A binder for this site had to satisfy two neighbouring surfaces with different chemistry. One was a helix lined mostly with polar and charged side chains, with a few apolar patches between them. The other was a β-strand, which offered backbone hydrogen bonds alongside valines and a glutamate. The target was a dodecin domain-containing protein, and the binder was a nanobody. All the structures here were predicted, and the verdicts on binding were computed from them; nothing was measured in a laboratory.

The target chain: MQIKVVELIGESNDNWNDAVQQAVKQASRTIPNITGVEVYNLTAGVSAGRLTEYKANVKIAYSDETSL

The starting nanobody: QVQLVESGGGSVQAGGSLRLSCAASGNTSSILFMGWFRQAPGKEREGVAALLPGFGNTYYADSVKGRFTVSLDNAKNTVYLQMNSLKPEDTALYYCAALLLSRVFFILSRDGYNYWGQGTQVTVSA

Modelled complex:
Amino acid sequence: MQIKVVELIGESNDNWNDAVQQAVKQASRTIPNITGVEVYNLTAGVSAGRLTEYKANVKIAYSDETSL
Amino acid sequence: QVQLVESGGGSVQAGGSLRLSCAASGNTSSILFMGWFRQAPGKEREGVAALLPGFGNTYYADSVKGRFTVSLDNAKNTVYLQMNSLKPEDTALYYCAALLLSRVFFILSRDGYNYWGQGTQVTVSA
């Protein structure tokens, strides 16, 4: 069993919570054994004095179930 | 602040079914994951199932895959755990938990979960 990591960016028009959830959802489509998440960057754009285009940079940890 | 209240525990014979409920209140929009954990006598609390509230994605411990289903009713902020084909080994105190956004977390590890319910007892007899 090996622990592997993939990096993704989640995006949301609403907030960072949703941006992180988008990233985990996207990873879950192809990775069945996600175990952990590191959120290493949270950013947003600014338009008309408001935060917009929320982004979360995440590292998704998983096991590939490969023996030995 | 998040408050979690479990219900639906009880006694059932092996092969039977139970459905647990967890009503969430307070600042529920801050919840990243909802999880179900259990603790059998003499054992450590272990992750059973978890759900992404925004999208409904689900995650299960290998020991319960195919038998347990976690789901969410967004209108009621209530998470359910449907437990089918119950075994005596499923006997435990079951807890609902909520995980908030943090720098590092593990989906089925108790260490990352911030808020916990009081627990509801499930007893499965042979």

In the starting model, the binder's CDR1 and CDR2 lay over the target's helix, around N17, V20, Q21, Q22, V24, K25 and S28. Its CDR3 ran beside the target's strand, where the backbones of R103, F105 and I107 paired with those of V39, V37 and T35. Substitutions were then tried on the best design so far, which I'll call the reference.

The first step was R103L, in CDR3. R103 formed a salt bridge with the target's E38, while its backbone bonded to that of V39. The substitution was predicted to be strongly deleterious, and the reference stayed as it was. L103 could not be placed reliably, so its contacts are unknown. A likely reason is that leucine has no charge to offer E38.

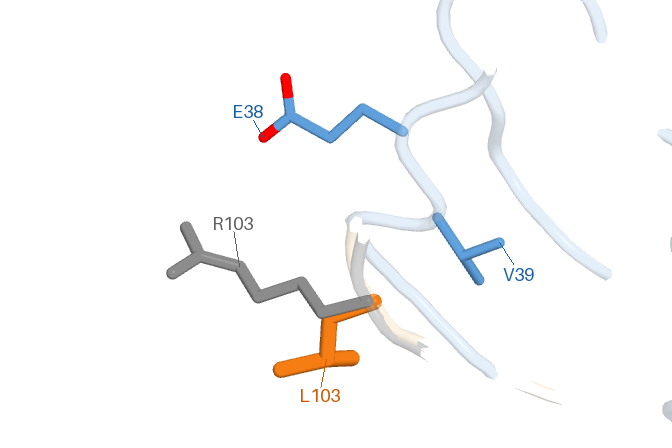
R103L in CDR3, with the old side chain in gray, the new one in orange and the target's E38 and V39 in blue. Each close-up shows one of several predicted models, with close polar atoms joined by dashes; the text goes by what most predictions agree on, which may be fewer bonds.

Next came P53T, in CDR2, where P53 only grazed the target's Q21. The modelled interface improved, and T53 was carried forward. The new side chain hydrogen-bonded to Q21, although L32 lost its own backbone bond to that residue. Threonine's hydroxyl probably suits a polar glutamine better than proline's apolar ring does.

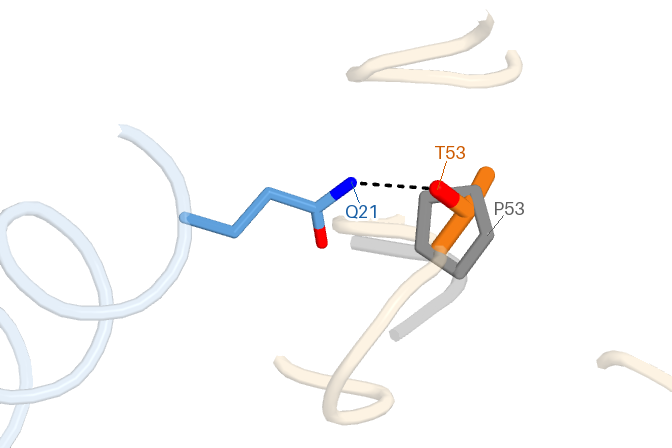
P53T in CDR2, beside the target's Q21.

Step three moved two residues along CDR2, to F55Y. F55 lay against Q21, Q22 and the chain of K25 on the target's helix. Predicted affinity was higher with tyrosine, which joined the reference. Y55 kept all of that packing and added hydrogen bonds to D18 and Q22. The inference is simple: the ring stayed, and a polar group was added where the target had polar partners.

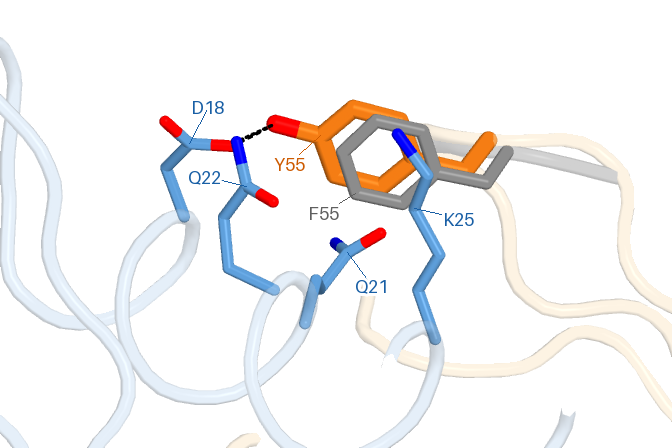
F55Y in CDR2, with the target's D18, Q21, Q22 and K25.

With T53 now in place, step four tested T53S. T53 was hydrogen-bonded to Q21. The substitution was predicted to be neutral, so threonine was retained. S53 made the same hydrogen bond, while L32 elsewhere lost its packing on N17. The shared hydroxyl may be what counted here, with threonine's extra methyl adding little.

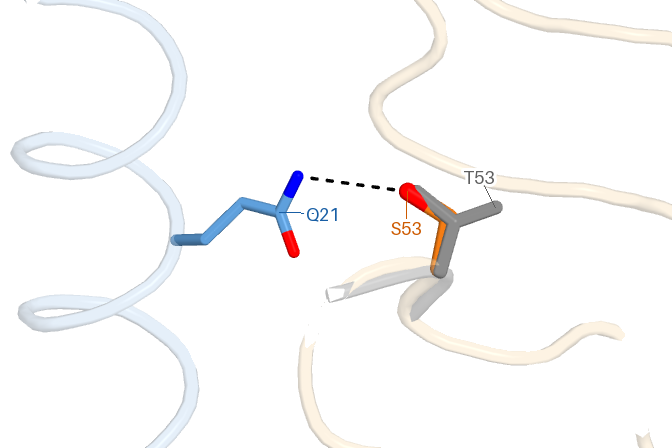
T53S in CDR2, beside the target's Q21.

In CDR1, step five was L32W. L32 packed on the target's N17, V20 and Q21, a mixed polar and apolar patch. The tryptophan variant scored far below the reference and was dropped. W32 kept those contacts, reached V39 and hydrogen-bonded to N17. Yet S30 lost its backbone bond to N17, and L101 lost its packing on V20. The larger side chain probably crowded its neighbours, costing more than its own contacts returned.

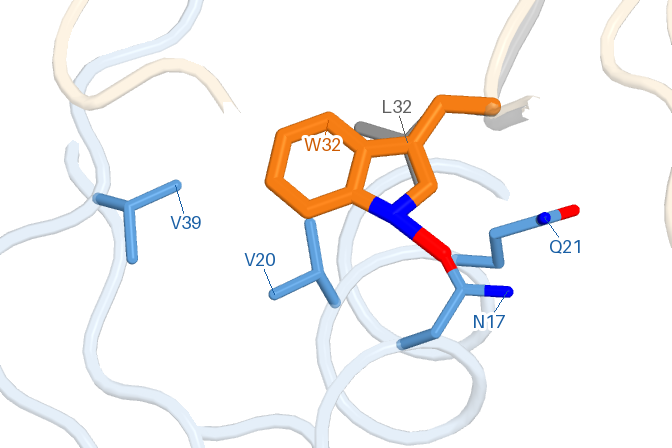
L32W in CDR1, with the target's N17, V20, Q21 and V39.

Step six combined two substitutions, Y55G/F106Y. Y55 hydrogen-bonded to D18 and Q22 and packed on Q21, Q22 and K25; F106, in CDR3, rested on the target's G36. Together they were predicted to bind much more weakly, and neither was kept. G55 was left with only slight contact to Q21 and K25, while Y106 still packed on G36. Losing the whole side chain at 55 is a plausible cause, but the pair was not separated.

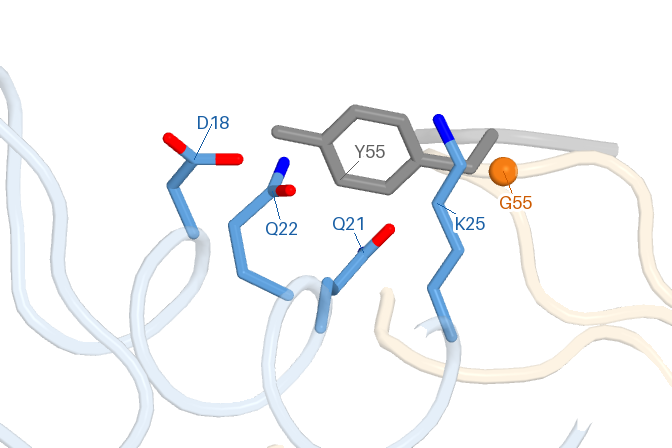
Y55G in CDR2, with the target's D18, Q21, Q22 and K25.

F105Y followed, on the strand side. F105 packed on the target's V37, and its backbone paired with V37's. The modelled interface deteriorated sharply, and phenylalanine stayed. Y105 preserved both contacts and also packed on V39, but F106 lost its place on G36. One possible reason is that the added hydroxyl fitted poorly among valines, where it gained no hydrogen bond.

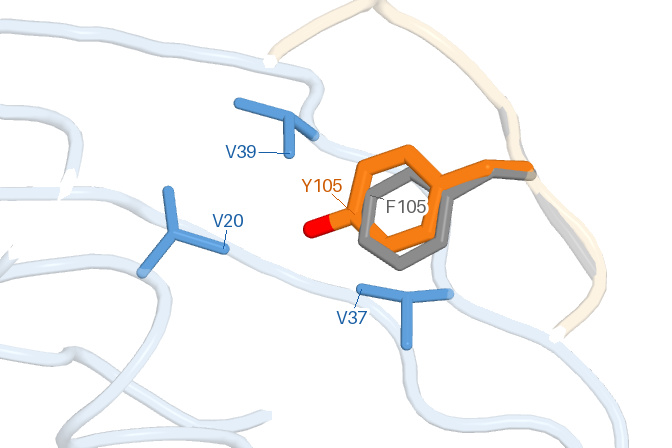
F105Y in CDR3, with the target's V20, V37 and V39.

Step eight was L52V/L101A, one substitution in CDR2 and one in CDR3. L52 packed on the target's Q21, V24 and K25, and L101 on V20. Compared with the reference, the double variant scored far lower, and it was set aside. Neither new residue had a reliable placement. Both side chains had become smaller, so lost apolar contact may be to blame, though the result cannot be divided between them.

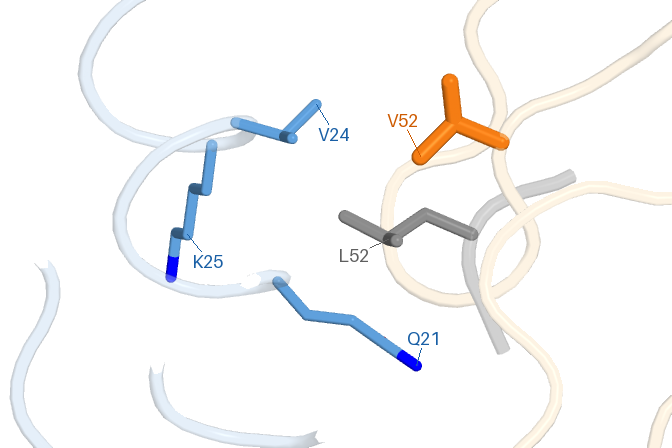
L52V in CDR2, with the target's Q21, V24 and K25.

Step nine returned to position 55 with Y55E. The tyrosine was still bonded to D18 and Q22 and packed on Q21, Q22 and K25. Glutamate was predicted to be strongly deleterious, and Y55 remained. E55 did form a salt bridge with K25, a hydrogen bond to Q22 and a backbone bond to Q21. It also brought a negative charge close to D18, and I31 lost its backbone bond to Q21. Repulsion from D18 probably outweighed the attraction to K25.

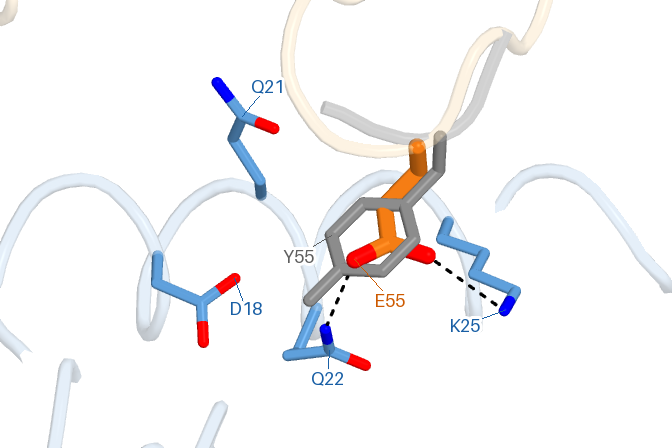
Y55E in CDR2, with the target's D18, Q21, Q22 and K25.

At the edge of CDR2, step ten was N57Y. N57 had only marginal contact with the target's K25 and S28. There was no meaningful change in predicted affinity, so the reference kept asparagine. Y57 packed on K25, S28 and R29, a clear gain in contact that brought no gain in the prediction. The contacts do not explain why.

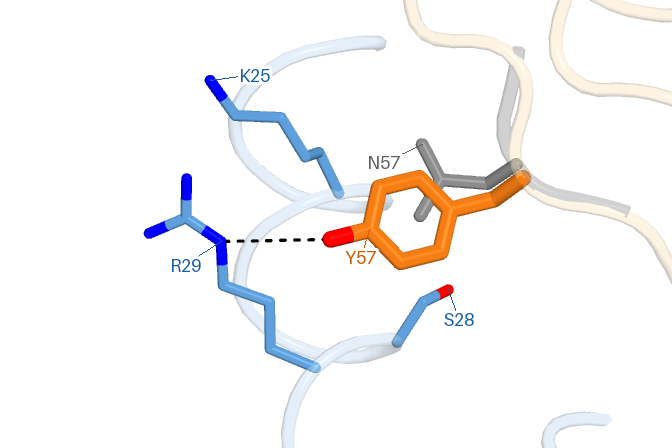
N57Y in CDR2, with the target's K25, S28 and R29.

Step eleven was another pair in CDR2, L52I/Y55L. L52 covered Q21, V24 and K25, while Y55 combined its packing with hydrogen bonds to D18 and Q22. The pair was predicted to bind far more weakly, and both original residues stayed. Neither replacement could be placed with confidence. Leucine at 55 has no ring and no polar group, which may have mattered, but L52I changed at the same time.

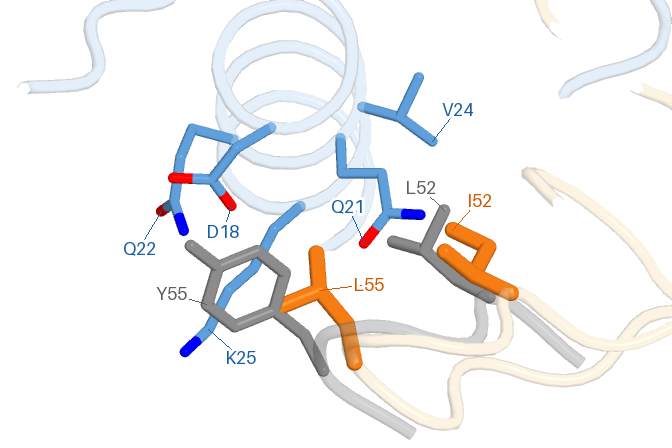
L52I and Y55L in CDR2, with the target's D18, Q21, Q22, V24 and K25.

Back in CDR3, step twelve was F106P. F106 packed on the target's G36. This change scored far below the reference and was not adopted. P106 had only faint contact with T35 and G36. Proline also restricts the backbone, which may have disturbed a loop whose neighbouring residues pair with the target's strand.

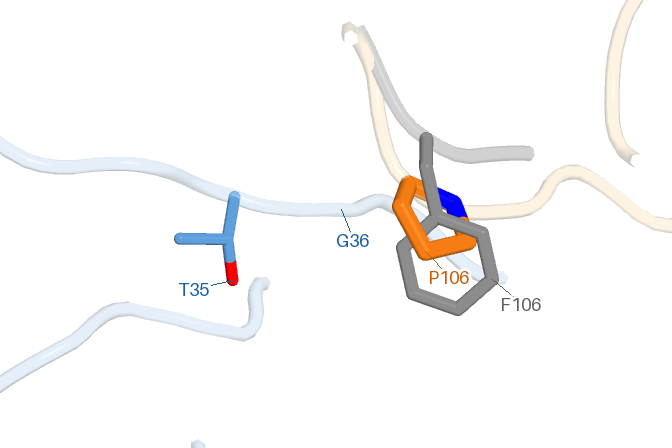
F106P in CDR3, with the target's T35 and G36.

Step thirteen, Y55V, put a small branched side chain where the tyrosine had bonded to D18 and Q22 and packed on Q21, Q22 and K25. It was predicted to be deleterious, though less severely than glutamate had been, and Y55 held its place. V55 packed on Q21 and K25 and gained a backbone bond to Q21. Around it, I31 lost its backbone bond to Q21, L32 its packing on N17, and L52 its packing on K25. Valine probably offered too little surface and no polar group.

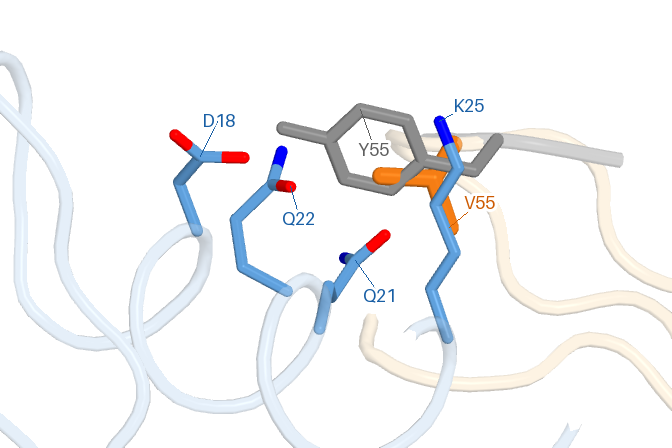
Y55V in CDR2, with the target's D18, Q21, Q22 and K25.

Step fourteen was F106Q, again replacing the phenylalanine that sat on G36. This time the prediction was neutral, and the reference was unchanged. Q106 had only slight contact with T35 and G36, much as proline had. Elsewhere, L101 gained packing on W16 and L32 lost its packing on N17. Since glutamine gave up the same packing without penalty, the trouble with proline more likely lay in its rigid backbone than in the missing ring.

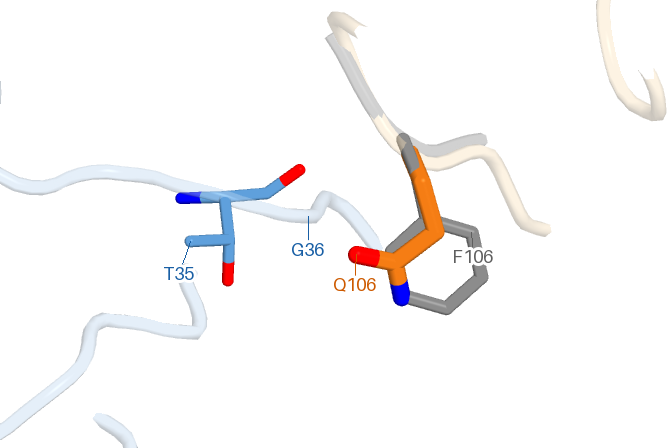
F106Q in CDR3, with the target's T35 and G36.

In CDR1, step fifteen was I31L. I31 touched the target through its backbone, with a hydrogen bond to Q21. Leucine scored level with isoleucine, and I31 was left in place. L31 made the same backbone bond. That fits a position where the side chain, similar in size and polarity, was not doing the work.

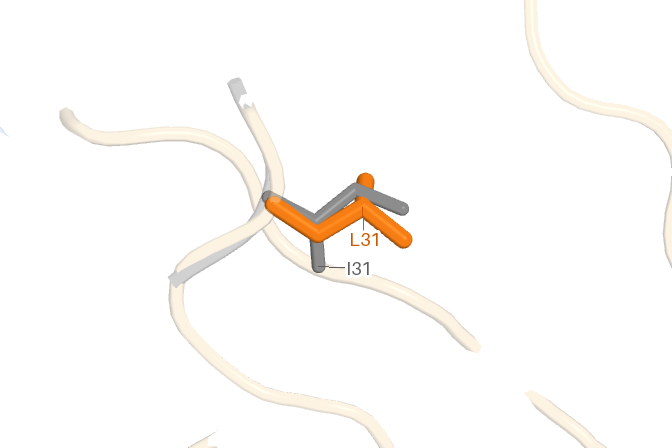
I31L in CDR1, where no target residue lies close enough to be drawn.

Step sixteen paired G54S/Y55F. G54 gave a backbone bond to Q21, and Y55 had its packing plus the hydrogen bonds to D18 and Q22. Predicted affinity was lower, and the pair was rejected. S54 kept the backbone bond and added a side-chain hydrogen bond and packing on Q21; F55 kept the packing but lost both hydrogen bonds. Loss of the tyrosine hydroxyl is the likelier cause, in line with step three, though G54S was not tested alone.

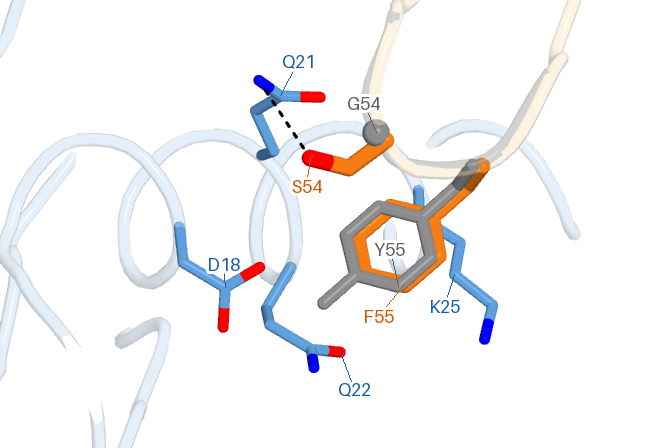
G54S and Y55F in CDR2, with the target's D18, Q21, Q22 and K25.

Step seventeen was G54N/S102R. G54 again supplied its backbone bond to Q21, while S102, in CDR3, only brushed the target's V39. The modelled interface improved, and both substitutions entered the reference. N54 kept the backbone bond, packed on Q21 and hydrogen-bonded to D18. R102 still had only slight contact with V39. I31 gained a backbone bond to N17, and L101 packed on W16. The contacts point towards N54 and its polar match with D18, but the two changes were never separated.

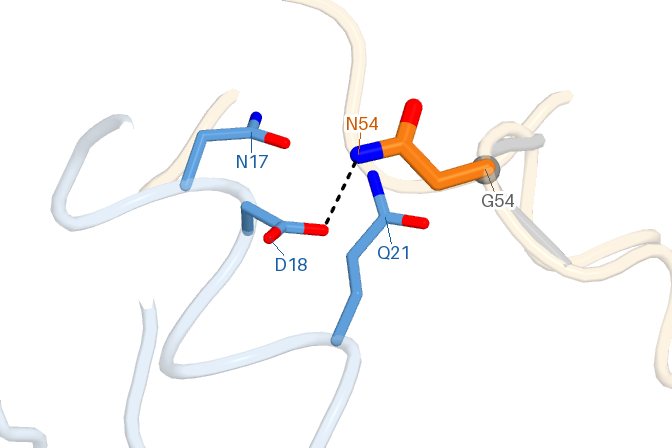
G54N in CDR2, with the target's N17, D18 and Q21.

That was the best design overall. It carried P53T, F55Y, G54N and S102R, and was predicted to bind much more tightly than the starting nanobody.

The best design: QVQLVESGGGSVQAGGSLRLSCAASGNTSSILFMGWFRQAPGKEREGVAALLTNYGNTYYADSVKGRFTVSLDNAKNTVYLQMNSLKPEDTALYYCAALLLRRVFFILSRDGYNYWGQGTQVTVSA

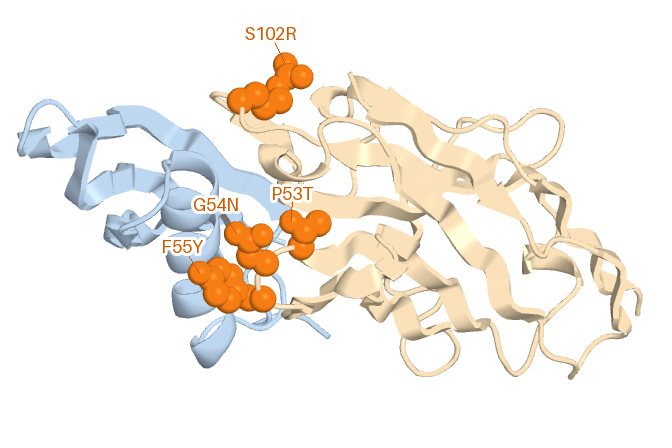
The whole complex, with the target in pale blue, the binder in pale orange and the side chains that differ from the start as orange spheres.

So what does this target want from a binder? Against its helix, the predictions favor an aromatic ring with a hydroxyl at 55. Tyrosine improved on phenylalanine when tested alone, while valine and glutamate both scored lower, so avoid small aliphatic side chains there, and avoid negative charge near D18. Position 53 favors a small hydroxyl side chain facing Q21, and threonine and serine served about equally well. Asparagine at 54 looks promising beside D18, with the doubt that it arrived together with S102R.

Leucine suits position 32, where tryptophan was predicted to be much worse. Leucines at 52 and 101 are best kept, although they were changed only in combination with other residues. Along the strand, keep a positive charge at 103 for E38 and phenylalanine at 105 against V37. Position 106 tolerated glutamine but not proline, so its packing on G36 seems less important than a loop free to keep its shape. Positions 31 and 57 accepted the single changes tried, and the extra contact at 57 earned nothing. Y59, V104 and I107 also touch the target, but they were never varied, so their importance remains open.